Q: The target is a DUF951 domain-containing protein from Bacillota: MTSYQLDDIVQLKKPHACGANAWRIIRMGMDIRIKCQSCGHSVLIPRSRFERLLRKVLVPSGSQDGAGE

The starting antibody Fv, numbered sequentially along each chain, is: VH: EVQLVESGGGLVQPGGSLRLSCVASGLSLDDPAVSWVRQAPGKGLEWVSAIWGEDGEIYYSDSVKGRFTISRDSSMNTLYLQMDSLRVEDTAVYFCARLGRSYYGGGYYNRAGFEYWGQGTLVTVSS VL: QSVVTQPPSVSAAPGQKVTISCSGGSFNIGVTVVSWYQQLPGTAPKLLIYDNNKRPSGIPDRFSGSKSGTSATLDITGLQTGDEADYYCGTKDIKTDSWVFGGGTKLTVL

Folding the sequences together gives this model.
């Protein structure tokens, strides 16, 4: 199971209708809100559905070039 | 009718400041992304800064971080760029741009492309 | 220097076809989409292609876009003298959270 957290940029098994497949997780709760990183469209999907669609984390939250730790 | 009109450009010395404005009519600047894009004389397009989507997330290019501040006034339908600590390399025409939208039955999708552009305003930084 | 690259110039005769490439990487074109812009001398850029291959209303179908892997192309067929302009690709880089444009391609017709 791929772990994920708020502000991760993730790839899903199916791309957005615009053709992009990079989503930032912008809200977490019973549902997950994700924002397309090309067109900015956001969707709210049930957490269980999100977990089944999740392919991988592309850019983990808090990753920084040159920053400590 | 859709229109973006930039203003506030001019001649300024290095280290000086300017504030650019972009007034929109016929479209909202609240969503999707709205950007400043600049073009130095004889050079290509360079993205400067954006406000992205309903959550208003703000982005800057590395070349302007810490010196420029983007902001938006929804009641005036106006995008701003406060430019401080100006350098000669900031000399450019500054364009305001917004992503387009596609409409379908019960809603819309954002287009991943800047469909609306102003005419630009010239900023010259010279000693 | 731009994180996505374009040839600096291309040329062809009226009526012919040109292809303009846009090369990027796995954190931009590879996971996002490409837009294309035409800039006639002394004017603001004009959107030709969004979402890799879609045209806004009013853009003729002799302009077409495609994406494969980390690269994209703009094809222009039936070249006209009025197509002489600079052409830019654009995309978003998710590593730097930046919109990026290619360096531009000057198209000369004949």
């Amino acid at each position: 199971m791929t772990s994920y957290q708020l502000d991760d940029i993730v790839q899903l098994k199916k791309p957005h209708a615009c053709g992009a497949n990079a989503w930032r997780i912008i809200r977490m709760g019973m549902d997950i809100r994700i924002k397309c990183q090309s067109c900015g469209h956001s969707v709210l999907i049930p957490r269980s559905r999100f977990e089944r669609l999740l392919r991988k984390v592309l850019v983990p939250s808090g990753s920084q070039d040159g920053a400590g730790e | 009718e859709v229109q973006l009109v930039e203003s506030g450009g001019g001649l300024v010395q290095p280290g000086g400041s300017l504030r650019l404005s972009c007034v929109a009519s016929g479209l909202s600047l609240d969503d999707p992304a709205v950007s400043w894009v600049r073009q130095a004389p004889g050079k290509g397009l360079e993205w400067v800064s954006a406000i992205w989507g309903e959550d208003g997330e703000i982005y800057y290019s590395d070349s302007v971080k810490g010196r420029f501040t983007i902001s938006r006034d929804s009641s005036m339908n106006t995008l701003y760029l406060q430019m401080d600590s100006l350098r000669v390399e900031d000399t450019a025409v500054y364009f305001c741009a917004r992503l387009g939208r596609s409409y379908y039955g019960g809603g819309y999708y954002n287009r991943a492309g800047f469909e609306y552009w102003g005419q630009g305003t010239l900023v010259t930084v010279s000693s | 220097q731009s994180v996505v690259t374009q040839p600096p110039s291309v040329s062809a005769a009226p009526g012919q076809k040109v292809t303009i490439s846009c090369s990027g990487g796995s954190f931009n074109i590879g996971v996002t989409v490409v837009s294309w812009y035409q800039q006639l001398p002394g004017t603001a850029p004009k959107l030709l292609i969004y979402d890799n291959n879609k045209r806004p209303s009013g853009i003729p179908d002799r302009f077409s876009g495609s994406k494969s892997g980390t690269s994209a192309t703009l094809d222009i067929t039936g070249l006209q003298t009025g197509d002489e302009a600079d052409y830019y690709c654009g995309t978003k880089d998710i590593k730097t959270d930046s919109w990026v444009f290619g360096g531009g391609t000057k198209l000369t017709v004949l």

A: All structures and substitution effects here are inferred from computational predictions, not measured.

Q: What does light K92R, in CDR-L3, do in the first round?

A: It ranks better and becomes the incumbent. Arginine hydrogen-bonds to the backbone and side chain of target Q37 just as lysine does, so the local contacts don't explain the gain. Elsewhere, heavy E54 acquires a salt bridge to target R33.

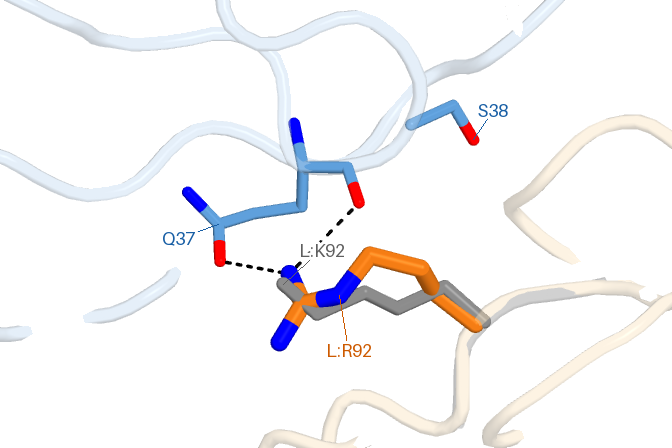
Light K92R by target Q37 and S38, with the old side chain gray, the new one orange and target residues blue. Dashes in these pictures mark polar contacts in a single prediction; the discussion ignores those that don't recur across predictions.

Q: What about light V33A, in CDR-L1?

A: Predicted affinity increases, and alanine is carried forward. The backbone hydrogen bond to target S38 stays, while packing shifts from target G19 and A20 to C18. A smaller side chain may fit this loop more comfortably, although heavy A112 loses contact with target C39.

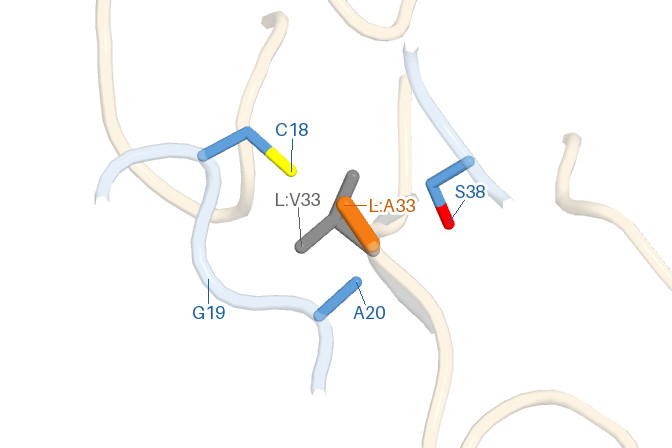
Light V33A beside target C18, G19, A20 and S38.

Q: And light A33G?

A: It ranks far worse than the incumbent. Glycine keeps the bond to target S38 but has no methyl to rest against C18, and heavy A112 loses its S38 contact. New contacts from light T32, N52 and K54 apparently cannot offset the lost packing or added flexibility.

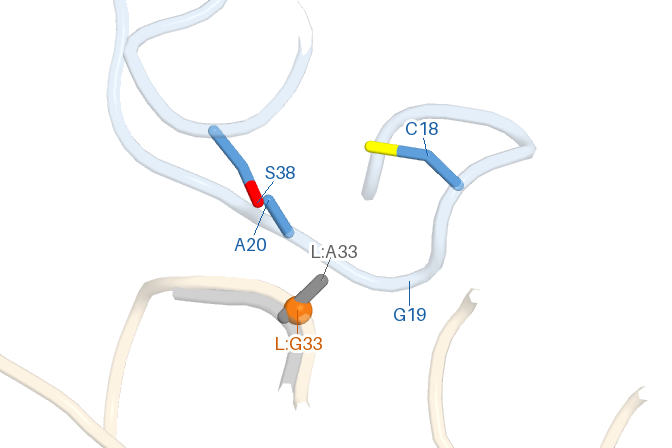
Light A33G beside target C18, G19, A20 and S38.

Q: How does light F27A, in CDR-L1, fare?

A: The ranking is essentially unchanged, and the incumbent stays. The phenyl ring lies against target V59, whereas alanine makes no lasting contact, suggesting that this hydrophobic contact contributes little.

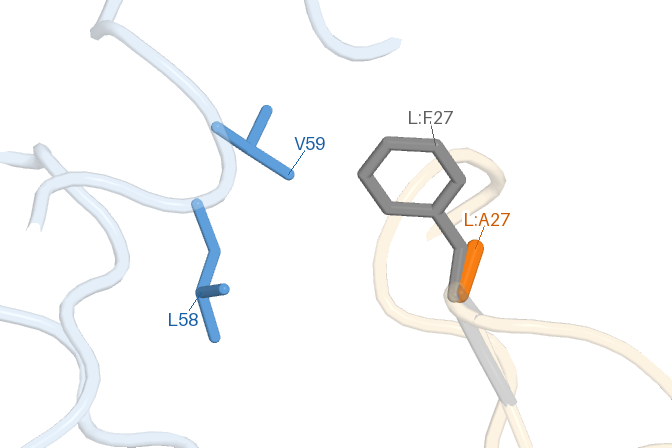
Light F27A near target L58 and V59.

Q: What happens with light V31M, in the same loop?

A: It underperforms by a wide margin in silico. Valine touches target A22 and L58 and makes a backbone-to-backbone hydrogen bond with N21. Methionine retains only L58, and light R92 loses a bond to target Q37. The longer side chain probably shifts the fit, even though heavy Y109 now reaches target H16 and A17.

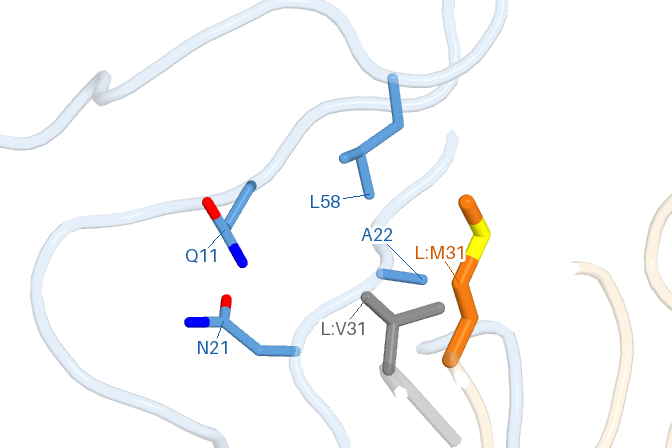
Light V31M with target Q11, N21, A22 and L58.

Q: What does light A33L do?

A: It is expected to be a much weaker binder. Leucine adds packing against target A20 and S38 but loses the backbone bond to S38, while light V31 loses target N21 and A22. The bulk seems to push CDR-L1 away from its hydrogen-bonding partners.

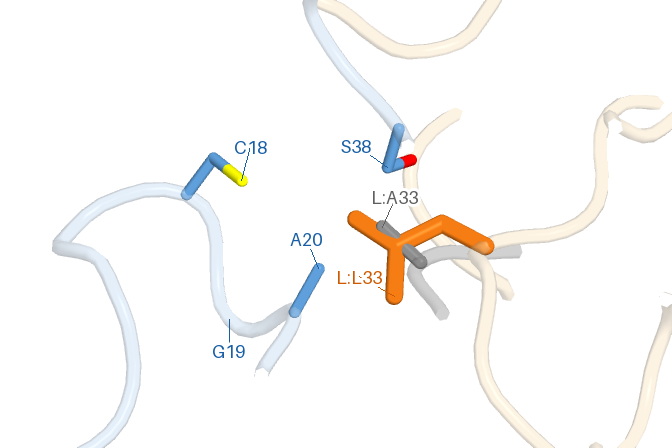
Light A33L beside target C18, G19, A20 and S38.

Q: And light F27Y?

A: It ranks level with the incumbent and is not adopted. Tyrosine preserves the ring contact with target V59, and light K54 gains a hydrogen bond to the target A17 backbone, without evident benefit. As with alanine, the position looks tolerant.

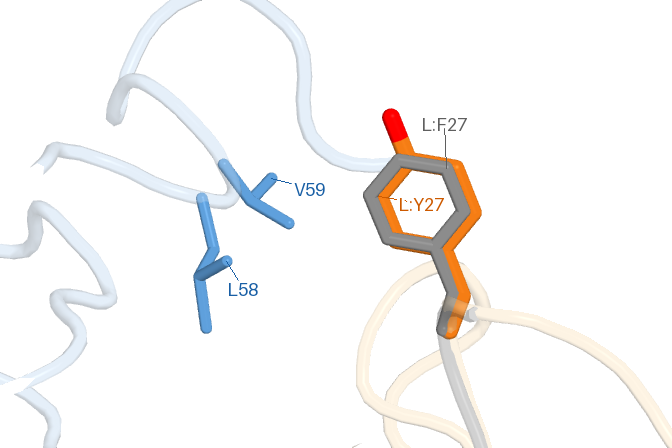
Light F27Y near target L58 and V59.

Q: What comes of light I94V, in CDR-L3?

A: Predicted affinity holds about steady, and isoleucine stays. It spans target I9, A22, Q37, L58 and V59, while valine reaches only I9 and Q37. A shorter branched hydrocarbon apparently suffices on this largely nonpolar patch.

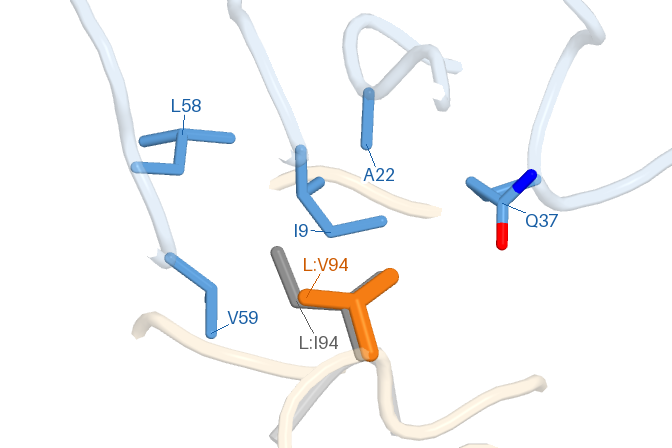
Light I94V with target I9, A22, Q37, L58 and V59.

Q: How about heavy E54Y, in CDR-H2?

A: It ranks about the same, so glutamate remains. Tyrosine gives up the salt bridge to target R33 and a hydrogen bond to S42, and finds no stable partner. Those polar contacts may be worth little, which cautions against crediting that bridge for the first round's gain.

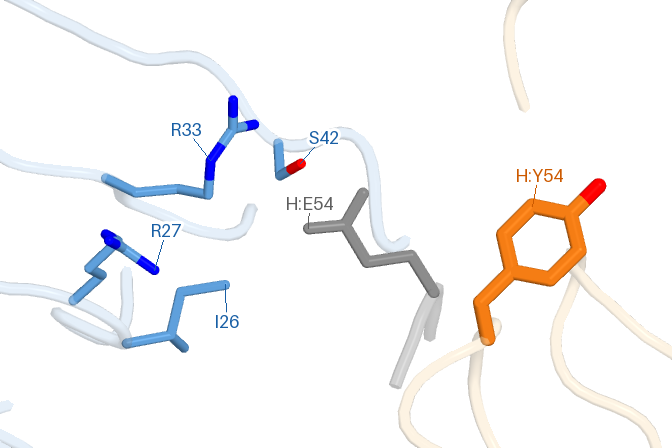
Heavy E54Y near target I26, R27, R33 and S42.

Q: What does the round with light T32E, in CDR-L1, show?

A: Predicted affinity decreases sharply. Threonine only grazes target A20 and S38. With glutamate, the antibody cannot be placed reliably on the target, so contacts offer no explanation. A longer, charged side chain may be hard to accommodate here.

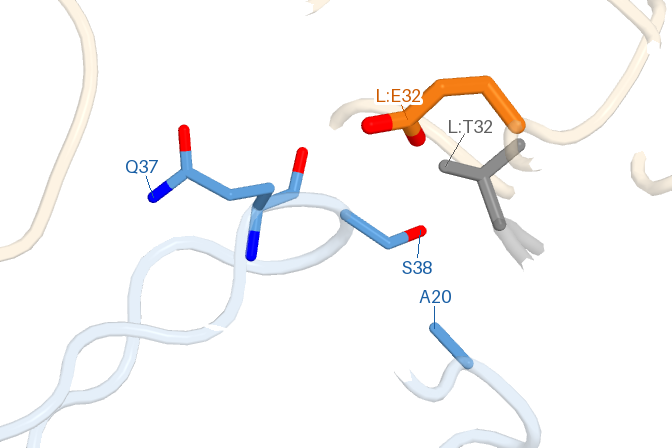
Light T32E near target A20, Q37 and S38.

Q: And light V31A?

A: This one ranks worse. The backbone bond to target N21 survives, but packing against A22 and L58 disappears, and new hydrogen bonds from light N52 and K54 don't rescue it. With methionine also underperforming, the site seems to suit something of valine's size.

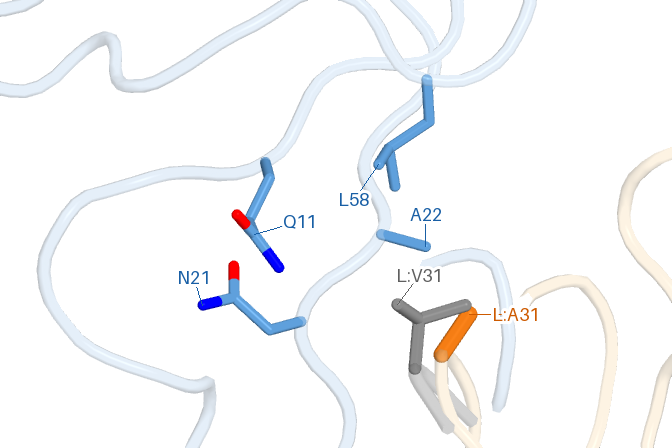
Light V31A with target Q11, N21, A22 and L58.

Q: What about light D51G, in CDR-L2?

A: It outperforms the incumbent in silico and replaces it. Aspartate rests against target C18, whereas glycine only brushes C18 and G19. Light N52 and K54 now hydrogen-bond to the backbones of target G19 and A17, respectively, and light A33 moves its contact from target C18 to G19. Removing the carboxylate may let the loops settle together without the cost of burying a charge. Both bonds also appear in losing variants, so they alone don't ensure a gain.

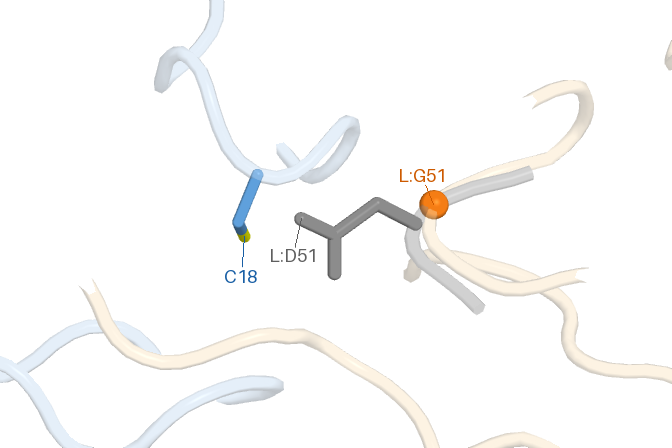
Light D51G beside target C18.

Q: How does light I94T compare?

A: It ranks far worse. Of isoleucine's contacts, only target I9 remains. Threonine is about the size of valine, which the previous incumbent tolerates, so the likely problem is a hydroxyl facing a hydrophobic surface.

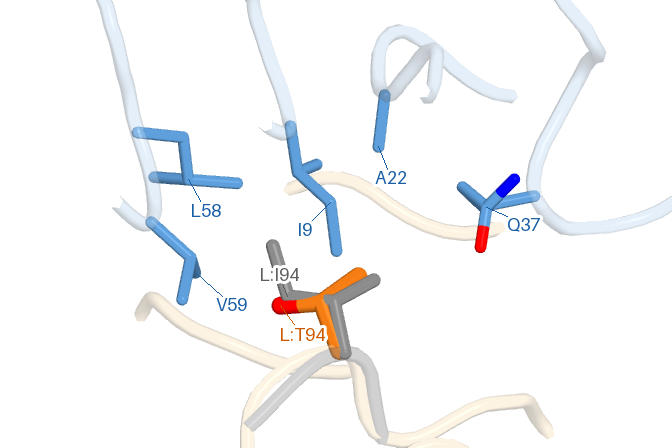
Light I94T with target I9, A22, Q37, L58 and V59.

Q: And light D97E, in CDR-L3?

A: There is no appreciable change in predicted affinity, and aspartate stays. Either acid forms a salt bridge with target R24, so the extra methylene seems easy to accommodate.

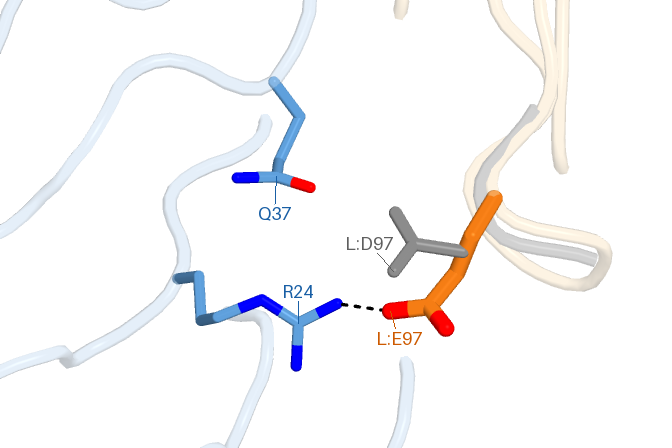
Light D97E near target R24 and Q37.

Q: What happens when light A33V restores the starting residue?

A: The result is expected to be a far weaker binder. Valine touches target A20 as well as G19, but its backbone bond to S38 is lost, as is the bond from light N52 to target G19. Valine does make the S38 bond in the starting design, so the fit with light G51 may leave it less room.

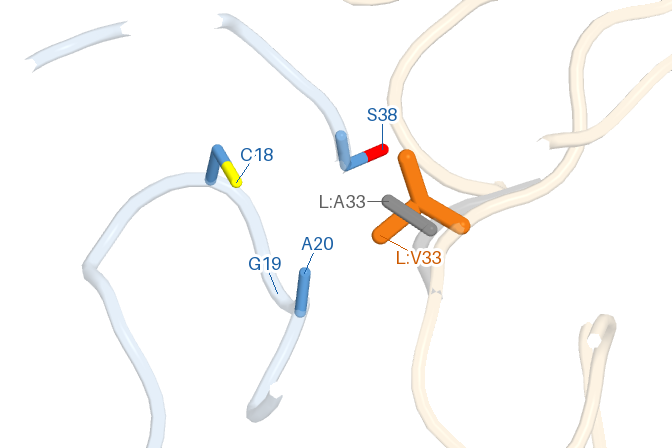
Light A33V beside target C18, G19, A20 and S38.

Q: What does heavy D55N, in CDR-H2, do?

A: It roughly ties with the incumbent and is not kept. The neutral amide loses the salt bridge to target K35 and has no consistent contact, while light R92 comes near the similarly charged target R24. The bridge appears dispensable, perhaps because water competes for these charges.

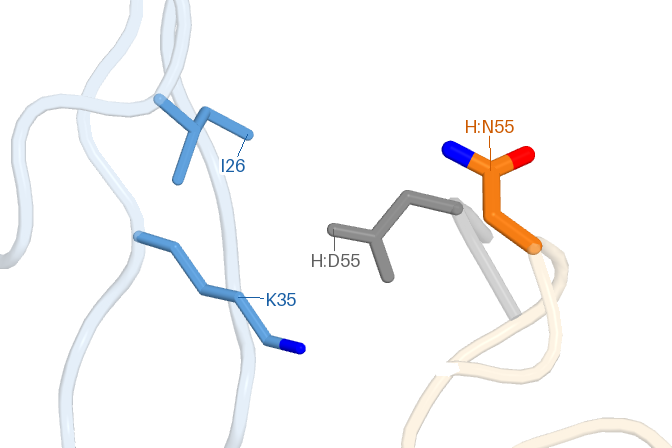
Heavy D55N near target I26 and K35.

Q: And light R92E?

A: It underperforms heavily in silico. The hydrogen bonds to target Q37 vanish, and the antibody adopts a different pose in which glutamate pairs with target K56. Reversing the charge seems to disfavor the original arrangement, and the new salt bridge doesn't compensate.

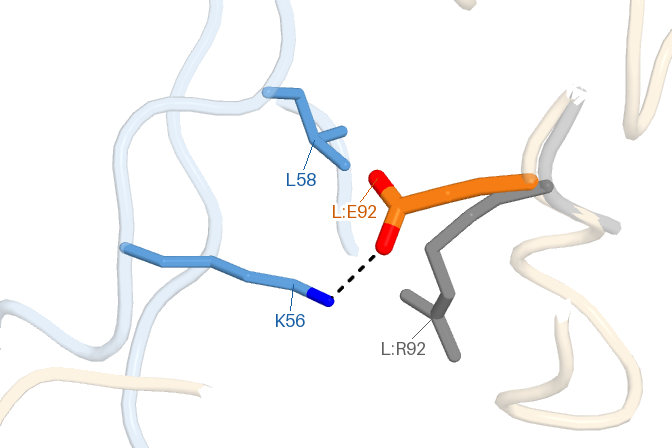
Light R92E near target K56 and L58, with the old binder superimposed on the new pose.

Q: Which design is best overall?

A: The one carrying light K92R, V33A and D51G, which ranks far better than the start and has a confidently predicted interface: VH: EVQLVESGGGLVQPGGSLRLSCVASGLSLDDPAVSWVRQAPGKGLEWVSAIWGEDGEIYYSDSVKGRFTISRDSSMNTLYLQMDSLRVEDTAVYFCARLGRSYYGGGYYNRAGFEYWGQGTLVTVSS VL: QSVVTQPPSVSAAPGQKVTISCSGGSFNIGVTAVSWYQQLPGTAPKLLIYGNNKRPSGIPDRFSGSKSGTSATLDITGLQTGDEADYYCGTRDIKTDSWVFGGGTKLTVL

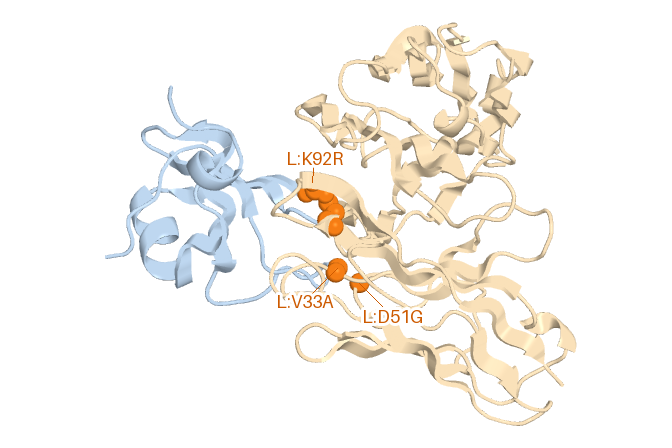
The whole final complex, with the target pale blue, the binder pale orange and side chains that differ from the start as orange spheres.

Q: What does this target want from a binder?

A: The predictions favor small side chains facing the target loop from A17 to A20: glycine at light 51 and alanine at light 33, where glycine seems too little and valine or leucine too much. They favor branched hydrophobic residues nearby, with light V31 against target A22 and L58, and isoleucine or valine at light 94 against target I9 and Q37. Arginine is preferred at light 92, hydrogen-bonding to target Q37.

Heavy W52, L99, N110 and A112 cover target K35 and Q37 through G40, though their preferences are untested. Light F27 and heavy E54 and D55 tolerate the substitutions tried, and light 97 accepts either acid opposite target R24. The predictions disfavor glutamate at light 32 or 92, threonine at light 94, methionine or alanine at light 31, and added bulk that costs CDR-L1 its backbone hydrogen bonds to target N21 and S38.